# Changes to a minibinder against a Thiomicrospira DsrE family protein

Target sequence: MSRFIKMVVYLSLMLAGSALASPSLHPQVANWIETNQAPAGVVLELLSREANFVENRTSYIQHQVTALKQAFAELDVVIISHGRELEAFSKSFSRQPYQQAFEQMHQQGVTVHVCEVVAGRVNKTIDDFPSFIDVAPSGTAQLNDYKKLGYSVIRVP

Starting binder: MEREVDLAEYRAFNAALRPIFRRARRSGSGEEAAEGLRAYFEEHDPAFLEEVGEDLFERLEGERLTRRNRWRFVLRSKLAFFEWLRRR

Backbone model:
């Protein structure tokens, strides 16, 4: 077997990996991993008026969750969506690949919550969201309760 | 010296909560959730169960769990045990 063929295969794999840009870690996530010191839990906060915000941030969010769970297997991670972006979690977008990513994170123990008040402002009710989505009456009140537990809040940029 | 919570015990509880409430979510049963929580604390912290947990789980036992309210019982359980660990 030629050494040249093996080298070409390795280079191709490296080039394929380099062609897929990985999202960066949030600075606080990087710091917790580097120092091996995590908070009591982490809230990933979604709060945006951009129509495609969730779709455009899914890879970023998934990268944070994967990195946190790899470094701290038992760390509780919670996603709270309380801006207009929460529409992206509705059943009308159930075929979108990003929704599957959130369902996969949910299967790994990440809970996903949407704010009922804000959902109402975009004409959505609890029945408009998949069953794995929890609905909180007030996303702000929910966020404050997690802060009382010592959770650190990362607002997804 | 300031008492700090040992997050290892707290995190172990958070991990155990997941399957308990996943099953209860599907049935809508507060009774099933309460049974799971009692079983967990009977094994891992029976003093918590006796002094704090039983009153909480008795209230949970009487509830139908919905997508709107189950996060609240999850948080109440987390807060109760976190405060217990902080005081201990």
């Amino acid at each position: 077997m030629s050494r040249f063929i093996k080298m070409v295969v390795y280079l191709s794999l490296m080039l394929a990996g380099s062609a897929l840009a990985s999202p960066s870690l949030h600075p606080q996530v990087a710091n917790w991993i580097e120092t091996n010191q995590a908070p009591a839990g982490v809230v990933l906060e979604l709060l945006s008026r951009e129509a495609n915000f969730v779709e455009n941030r899914t890879s970023y969010i998934q990268h944070q969750v994967t990195a946190l769970k790899q470094a701290f297997a038992e760390l509780d991670v919670v996603i709270i969506s309380h801006g207009r972006e929460l529409e992206a979690f509705s059943k009308s977008f159930s075929r979108q690949p990003y929704q599957q990513a959130f369902e996969q994170m949910h299967q790994q123990g990440v809970t996903v919550h949407v704010c009922e008040v804000v959902a109402g402002r975009v004409n959505k009710t609890i029945d408009d969201f998949p069953s794995f989505i929890d609905v909180a009456p007030s996303g702000t009140a929910q966020l404050n309760d997690y802060k009382k537990l010592g959770y650190s809040v990362i607002r997804v940029p | 010296m300031e008492r700090e919570v040992d997050l290892a015990e707290y995190r172990a509880f958070n991990a155990a909560l997941r399957p308990i409430f996943r099953r209860a979510r599907r049935s809508g049963s507060g009774e099933e959730a309460a049974e799971g929580l009692r079983a967990y604390f009977e094994e891992h912290d029976p003093a918590f169960l006796e002094e704090v947990g039983e009153d909480l789980f008795e209230r949970l036992e009487g509830e139908r769990l919905t997508r709107r309210n189950r996060w609240r019982f999850v948080l109440r359980s987390k807060l109760a045990f976190f405060e217990w660990l902080r005081r201990r």

Nothing here was measured: all structures and outcomes are computed predictions.

## The binder's loop and helix 4

Candidate 1 combined p.Arg67Glu with p.Leu75Arg and ranked far lower than the starting design, which remained the current lead. The binder's loop residue Arg67 had hydrogen-bonded to the target backbone at Ile126, Phe129, Pro130 and Ile133, whereas Glu67 only rested against target Ser131. In helix 4, Arg75 gave up leucine's packing on target Asp145, Tyr146 and Leu149, and the binder shifted. Either loss could have been responsible.

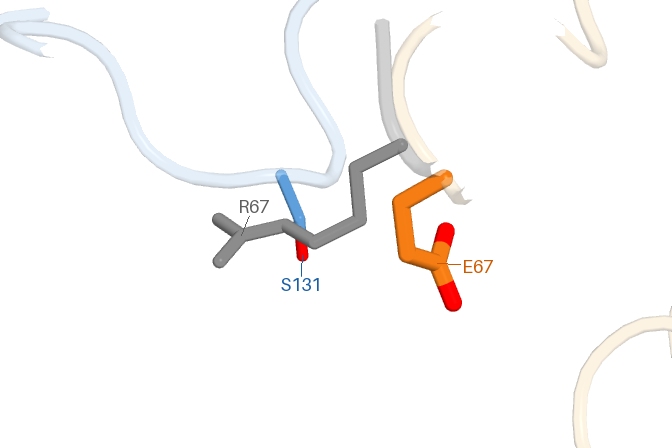
The p.Arg67Glu change near target Ser131, with the old binder laid onto the new pose (old side chain gray, new orange, target residues blue). Only one of the repeated predictions is pictured each time, with dashes for its possible hydrogen bonds; a bond that most other predictions lack is treated as absent in the text.

With p.Arg67Trp and p.Arg70His, candidate 2 also ranked far lower. No reliable binding arrangement emerged. Tryptophan lacks arginine's fan of hydrogen-bond donors, and the shorter, mostly neutral histidine was probably a poor substitute in the salt bridge from binder Arg70, in helix 4, to target Asp134.

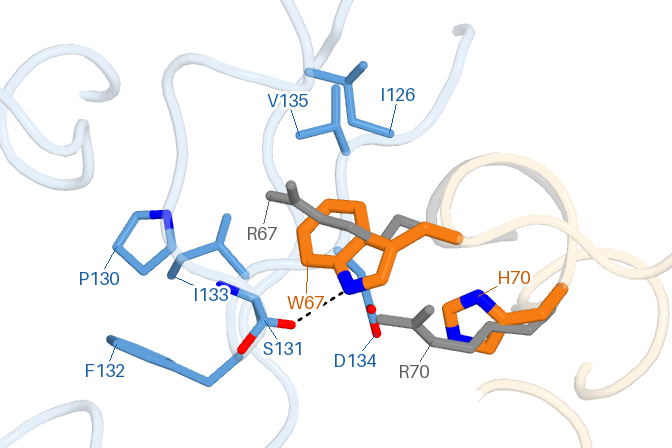
The p.Arg67Trp and p.Arg70His changes with target Ile126 and Pro130 to Val135.

## Helix 1 and the wider binding face

Predicted binding was far weaker for candidate 3, carrying p.Arg18His and p.Lys78Arg. The binder could not be placed with confidence. Its Arg18, in helix 1, had lain against target Gly109, while Lys78, in helix 4, had paired with target Asp76, packed on Leu149 and hydrogen-bonded to Tyr151. Arginine preserved the charge at 78, but its broader tip may have fitted poorly.

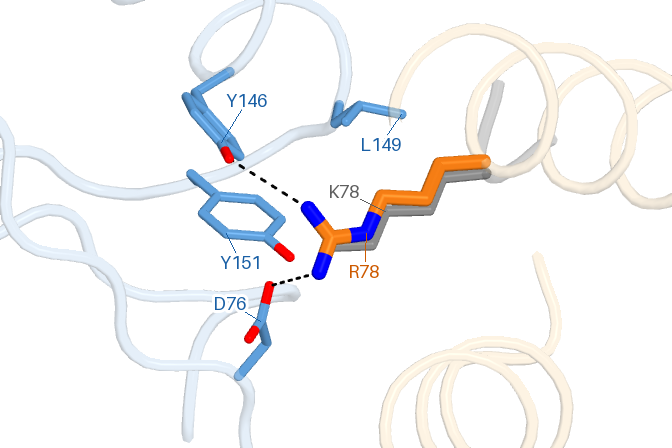
The p.Lys78Arg change with target Asp76, Tyr146, Leu149 and Tyr151.

Candidate 4, p.Leu7Met with p.Arg25Leu, ranked lower. Both changes lay in helix 1. Methionine retained the packing on target Ala40, but Leu25 lost arginine's hydrogen bond to target His106 and salt bridge to Asp134. The salt bridge from binder Arg70 to the same aspartate also disappeared, suggesting that lost polar contacts were the larger cost.

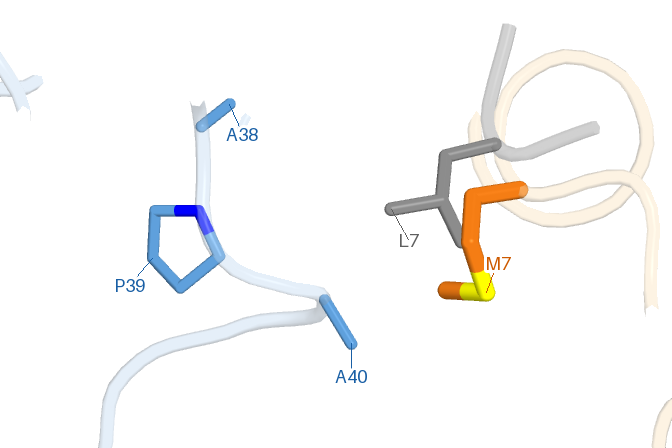
The p.Leu7Met change beside target Ala38, Pro39 and Ala40.

The pairing of p.Asn14Arg and p.Phe82Tyr in candidate 5 ranked far lower. Arg14, like the asparagine in helix 1 before it, only grazed the target, and Tyr82 in helix 4 still packed on target Leu149. These contacts did not explain the drop, although elsewhere binder Arg11 lost its hydrogen bonds to the backbone of target Ala38 and Pro39, and binder Arg25 its bond to target His106.

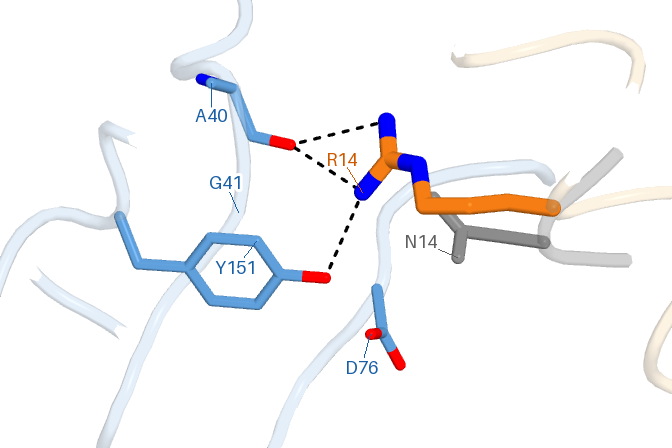
The p.Asn14Arg change with target Ala40, Gly41, Asp76 and Tyr151.

Candidate 6 introduced p.Arg67Phe and p.Arg70Tyr, and its predicted binding was far weaker. Phe67 kept the packing on target Ile126 and Ser131, but its ring could not donate hydrogen bonds to the backbone. Tyr70 formed no lasting contact in place of the salt bridge to target Asp134. Bulk apparently could not replace polar interactions here.

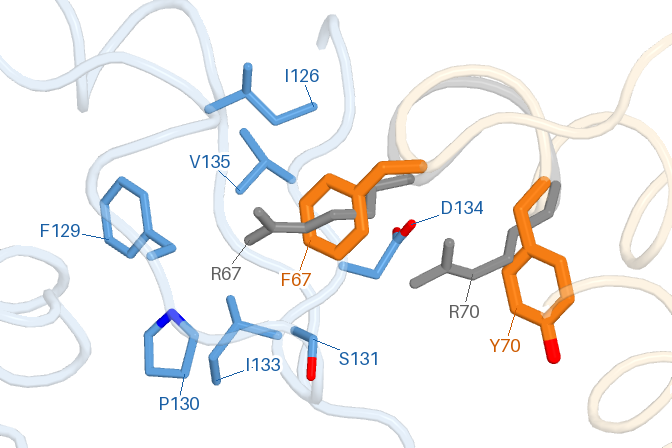
The p.Arg67Phe and p.Arg70Tyr changes with target Ile126, Phe129 to Ser131 and Ile133 to Val135.

For candidate 7, p.Leu7Ile and p.Arg18Tyr gave a lower rank. Ile7 still touched target Ala40, and Tyr18 stayed against target Gly109 while adding a hydrogen bond to the backbone of His106. The contacts offered no reason for the decline.

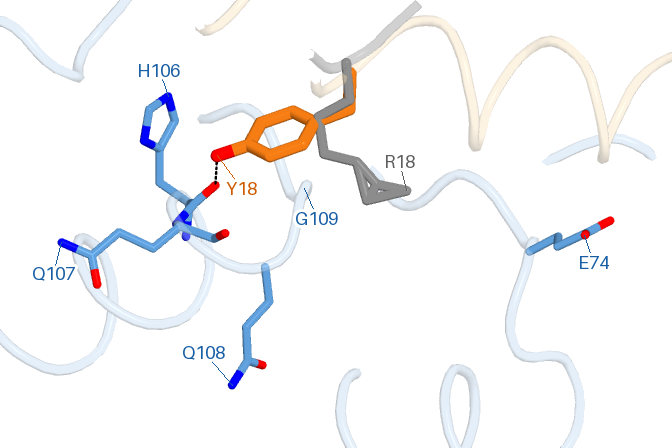
The p.Arg18Tyr change with target Glu74 and His106 to Gly109.

Candidate 8, bearing p.Arg11Ala and p.Lys78His, ranked far lower. Its position on the target was uncertain. Alanine could not reproduce the bonds from binder Arg11, in helix 1, to the backbone of target Ala38 and Pro39, and histidine probably lacked the reach and charge to pair with target Asp76.

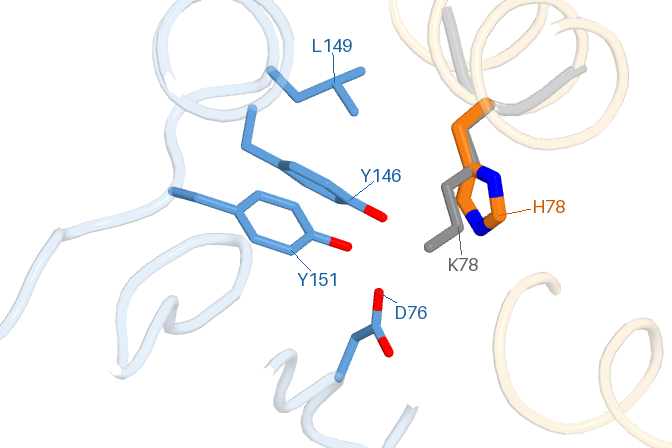
The p.Lys78His variant laid onto the earlier design's pose, with target Asp76, Tyr146, Leu149 and Tyr151.

## Contacts around target Ala40, Ile126 and Leu149

Predicted binding weakened in candidate 9, which carried p.Tyr10Met and p.Arg68Met. In helix 1, Met10 lost the aromatic ring's contact with target Ala40, and neighbouring Arg11 lost its bonds to the target backbone. In the binder's loop, Met68 exchanged a salt bridge with target Glu116 for packing on Ile126 and Val135, which apparently did not offset the losses.

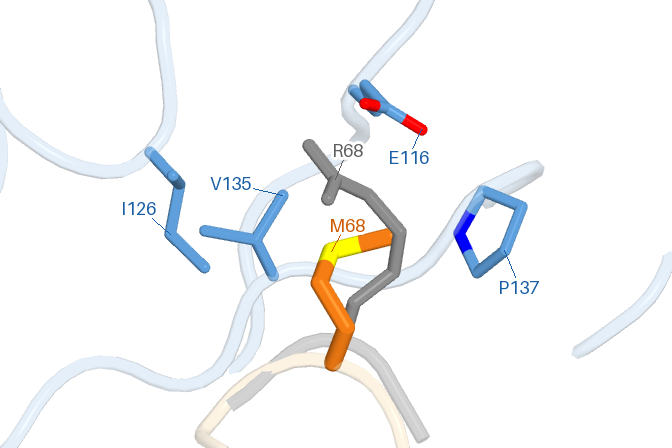
The p.Arg68Met change with target Glu116, Ile126, Val135 and Pro137.

Candidate 10 joined p.Arg67Leu to p.Leu79Gln and ranked far lower. The prediction settled on no dependable arrangement. Leucine removed the side-chain donors at 67, while glutamine put a polar group where binder Leu79, in helix 4, had met the hydrophobic target Leu149.

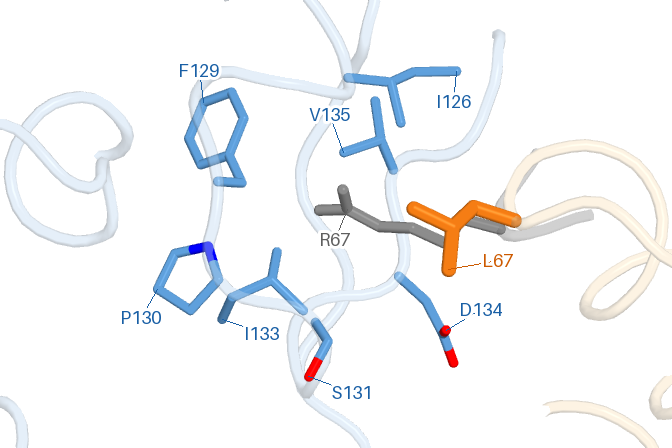
The p.Arg67Leu change with target Ile126, Phe129 to Ser131 and Ile133 to Val135.

With p.Tyr10Leu and p.Arg67Ser, predicted binding of candidate 11 was far weaker. Again the binder's placement was unresolved. Serine can form hydrogen bonds but was probably too short to span the target backbone as arginine had, and leucine removed the ring beside target Ala40.

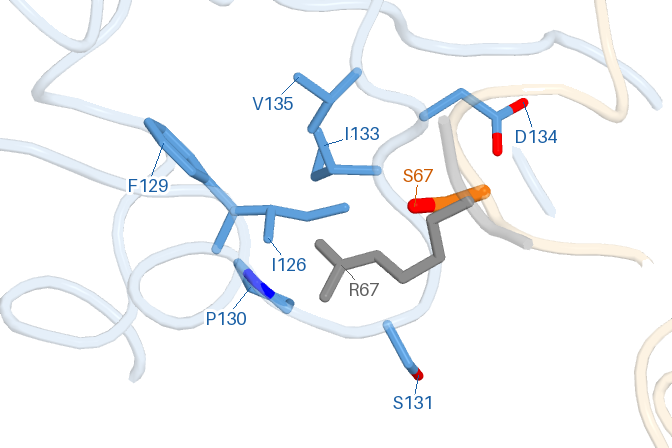
The p.Arg67Ser variant laid onto the earlier design's pose, with target Ile126, Phe129 to Ser131 and Ile133 to Val135.

Candidate 12 carried p.Tyr10Trp and p.Leu79Phe and ranked far higher, becoming the current lead. Trp10 kept the packing on target Ala40, hydrogen-bonded to its backbone and extended to Leu149 and Tyr151. Phe79 covered target Asp145 and Lys148 as well as Leu149. Binder Asn14 also settled against target Asp76. The larger rings plausibly filled space on both sides of target Leu149, though their separate contributions were unknown.

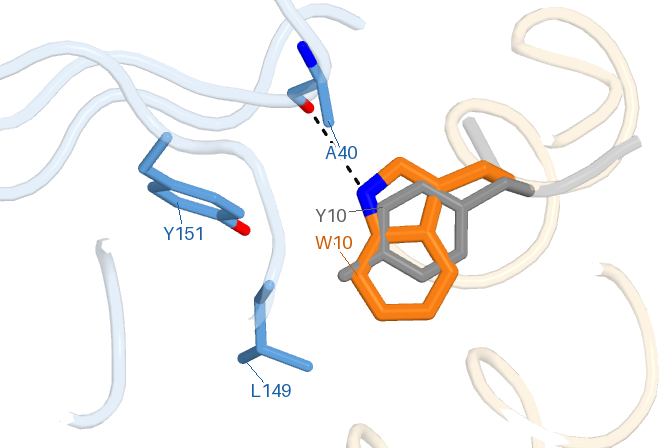
The p.Tyr10Trp change with target Ala40, Leu149 and Tyr151.

Adding p.Arg67Ala and p.Arg68Tyr to this design, candidate 13 ranked far lower. No trustworthy complex was obtained. The binder's loop had lost both the side chain that bonded to the target backbone and the charge that paired with target Glu116, and the rings at 10 and 79 evidently could not compensate.

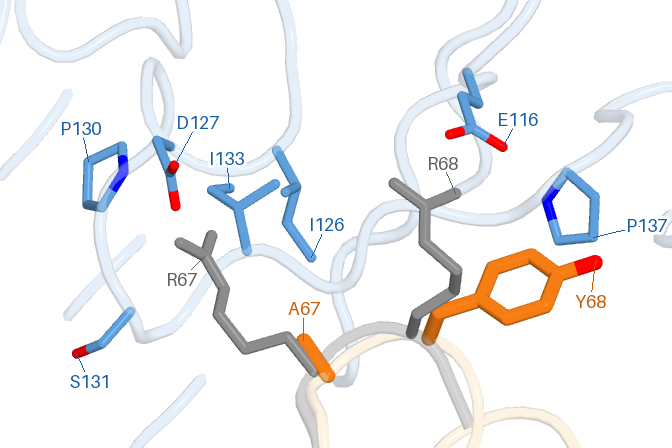
The p.Arg67Ala and p.Arg68Tyr changes with target residues including Glu116, Ile126, Pro130 and Ile133.

Candidate 14, p.Arg68Pro with p.Phe79Asn, had far weaker predicted binding than the current lead. It could not be positioned reliably. Proline removed the charge facing target Glu116 and may have distorted the loop, while the small, polar asparagine was unlikely to cover target Leu149 as phenylalanine had.

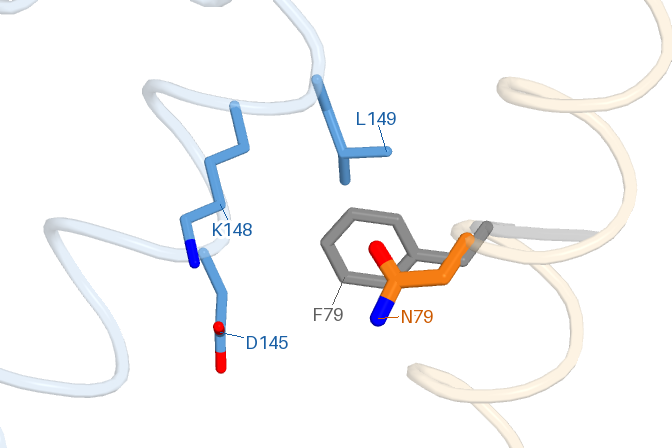
The p.Phe79Asn change with target Asp145, Lys148 and Leu149.

## Target Glu74 and the rest of the binding face

In candidate 15, p.Ala12Leu and p.Arg67Leu produced a far lower rank. Leu12 in helix 1 merely brushed target Glu74, as alanine had. Leu67 still packed on target Ile126 but made none of arginine's hydrogen bonds to the backbone. As other contacts held, this was the clearest suggestion that those bonds mattered.

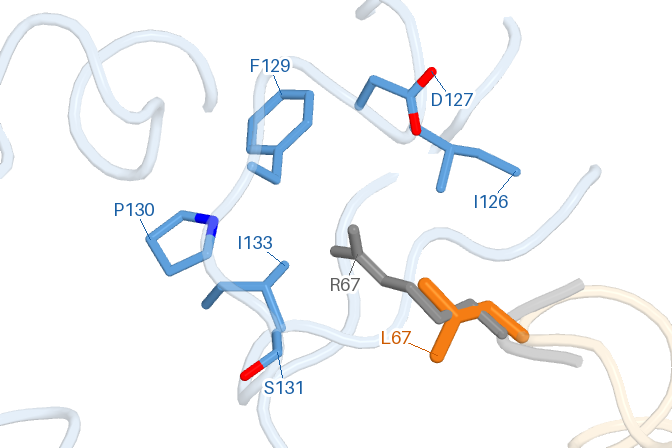
The p.Arg67Leu change with target Ile126, Asp127, Phe129 to Ser131 and Ile133.

Candidate 16 combined p.Arg11Ala with p.Ala12His, ranked higher and became the current lead. Ala11 gave up the bonds to the backbone of target Ala38 and Pro39 but still touched Glu74. His12 packed against that glutamate and hydrogen-bonded to it, a plausible source of the gain. Binder Arg11 was thus dispensable in this setting, which pointed to p.Lys78His as the likelier problem in candidate 8.

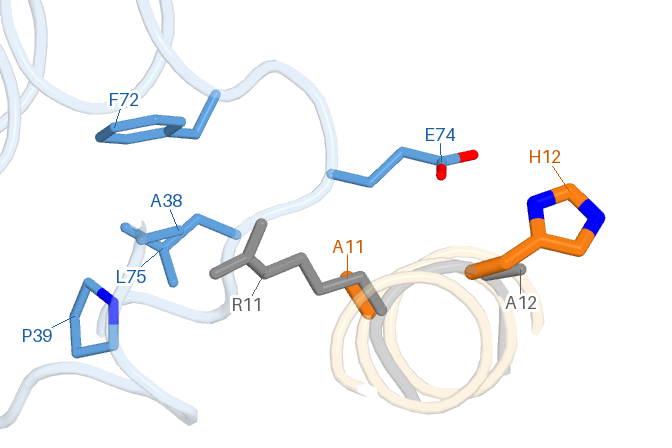
The p.Arg11Ala and p.Ala12His changes with target Ala38, Pro39, Phe72, Glu74 and Leu75.

With p.Ala15Val and p.Phe82Tyr, the rank of candidate 17 was essentially unchanged, and neither change was kept. Val15 in helix 1 packed on target Glu74 as alanine had. Tyr82 added a hydrogen bond to the backbone of target Leu149, but binder His12 lost its packing on target Glu74, perhaps cancelling any benefit. This tolerance of tyrosine implicated p.Asn14Arg in candidate 5, although the backgrounds differed.

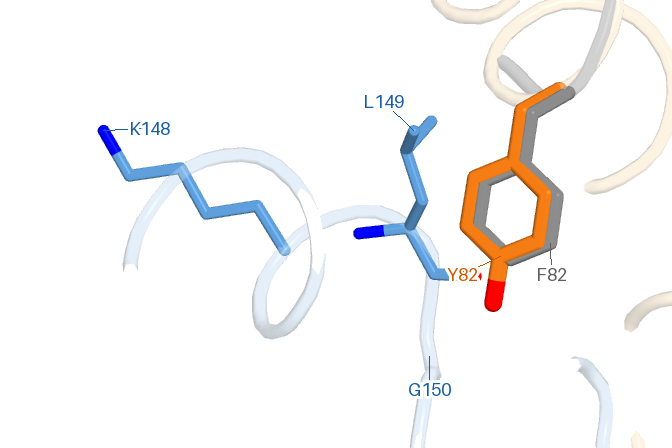
The p.Phe82Tyr change with target Lys148, Leu149 and Gly150.

## The interface as a whole

Candidate 16 was the best design, carrying p.Tyr10Trp, p.Arg11Ala, p.Ala12His and p.Leu79Phe. It ranked far higher than the starting binder, and its interface was predicted with confidence.

Final binder: MEREVDLAEWAHFNAALRPIFRRARRSGSGEEAAEGLRAYFEEHDPAFLEEVGEDLFERLEGERLTRRNRWRFVLRSKFAFFEWLRRR

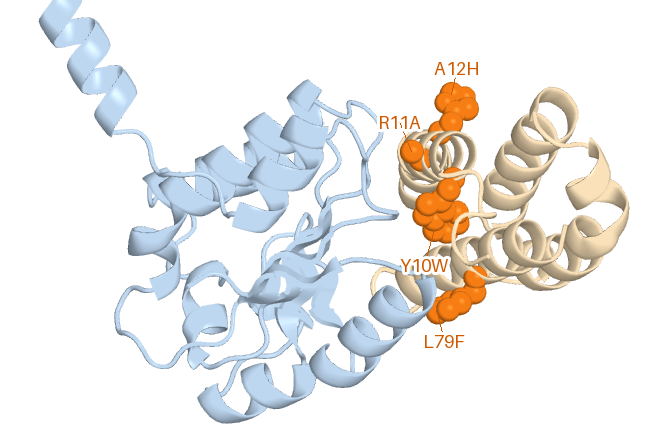
The final complex, with the target pale blue, the binder pale orange and side chains that differ from the start as orange spheres.

The predictions favored arginine at binder position 67, donating hydrogen bonds to the target backbone between Ile126 and Ile133. Every candidate that replaced it ranked far lower, although each carried a second change. They also favored keeping binder Arg68 opposite target Glu116 and binder Lys78 opposite target Asp76, where even a pairing that included arginine at 78 fared poorly.

Around target Leu149, the predictions favored large aromatic side chains: tryptophan at binder position 10, which also bonded to target Ala40, and phenylalanine at 79, supported by phenylalanine or tyrosine at 82. Binder Leu75, against target Tyr146, and Trp71, against target Thr111, His113 and Asp134, completed the packing. Beside target Glu74, histidine at binder position 12 was favored together with alanine at 11.

On the evidence of paired changes, the predictions argued against removing the binder's positive charges, Arg11 excepted, and against aliphatic residues at 10, polar residues at 79 and arginine at 14 or 75. An added hydrogen bond, as from tyrosine at 18 or 82, did not guarantee a higher rank.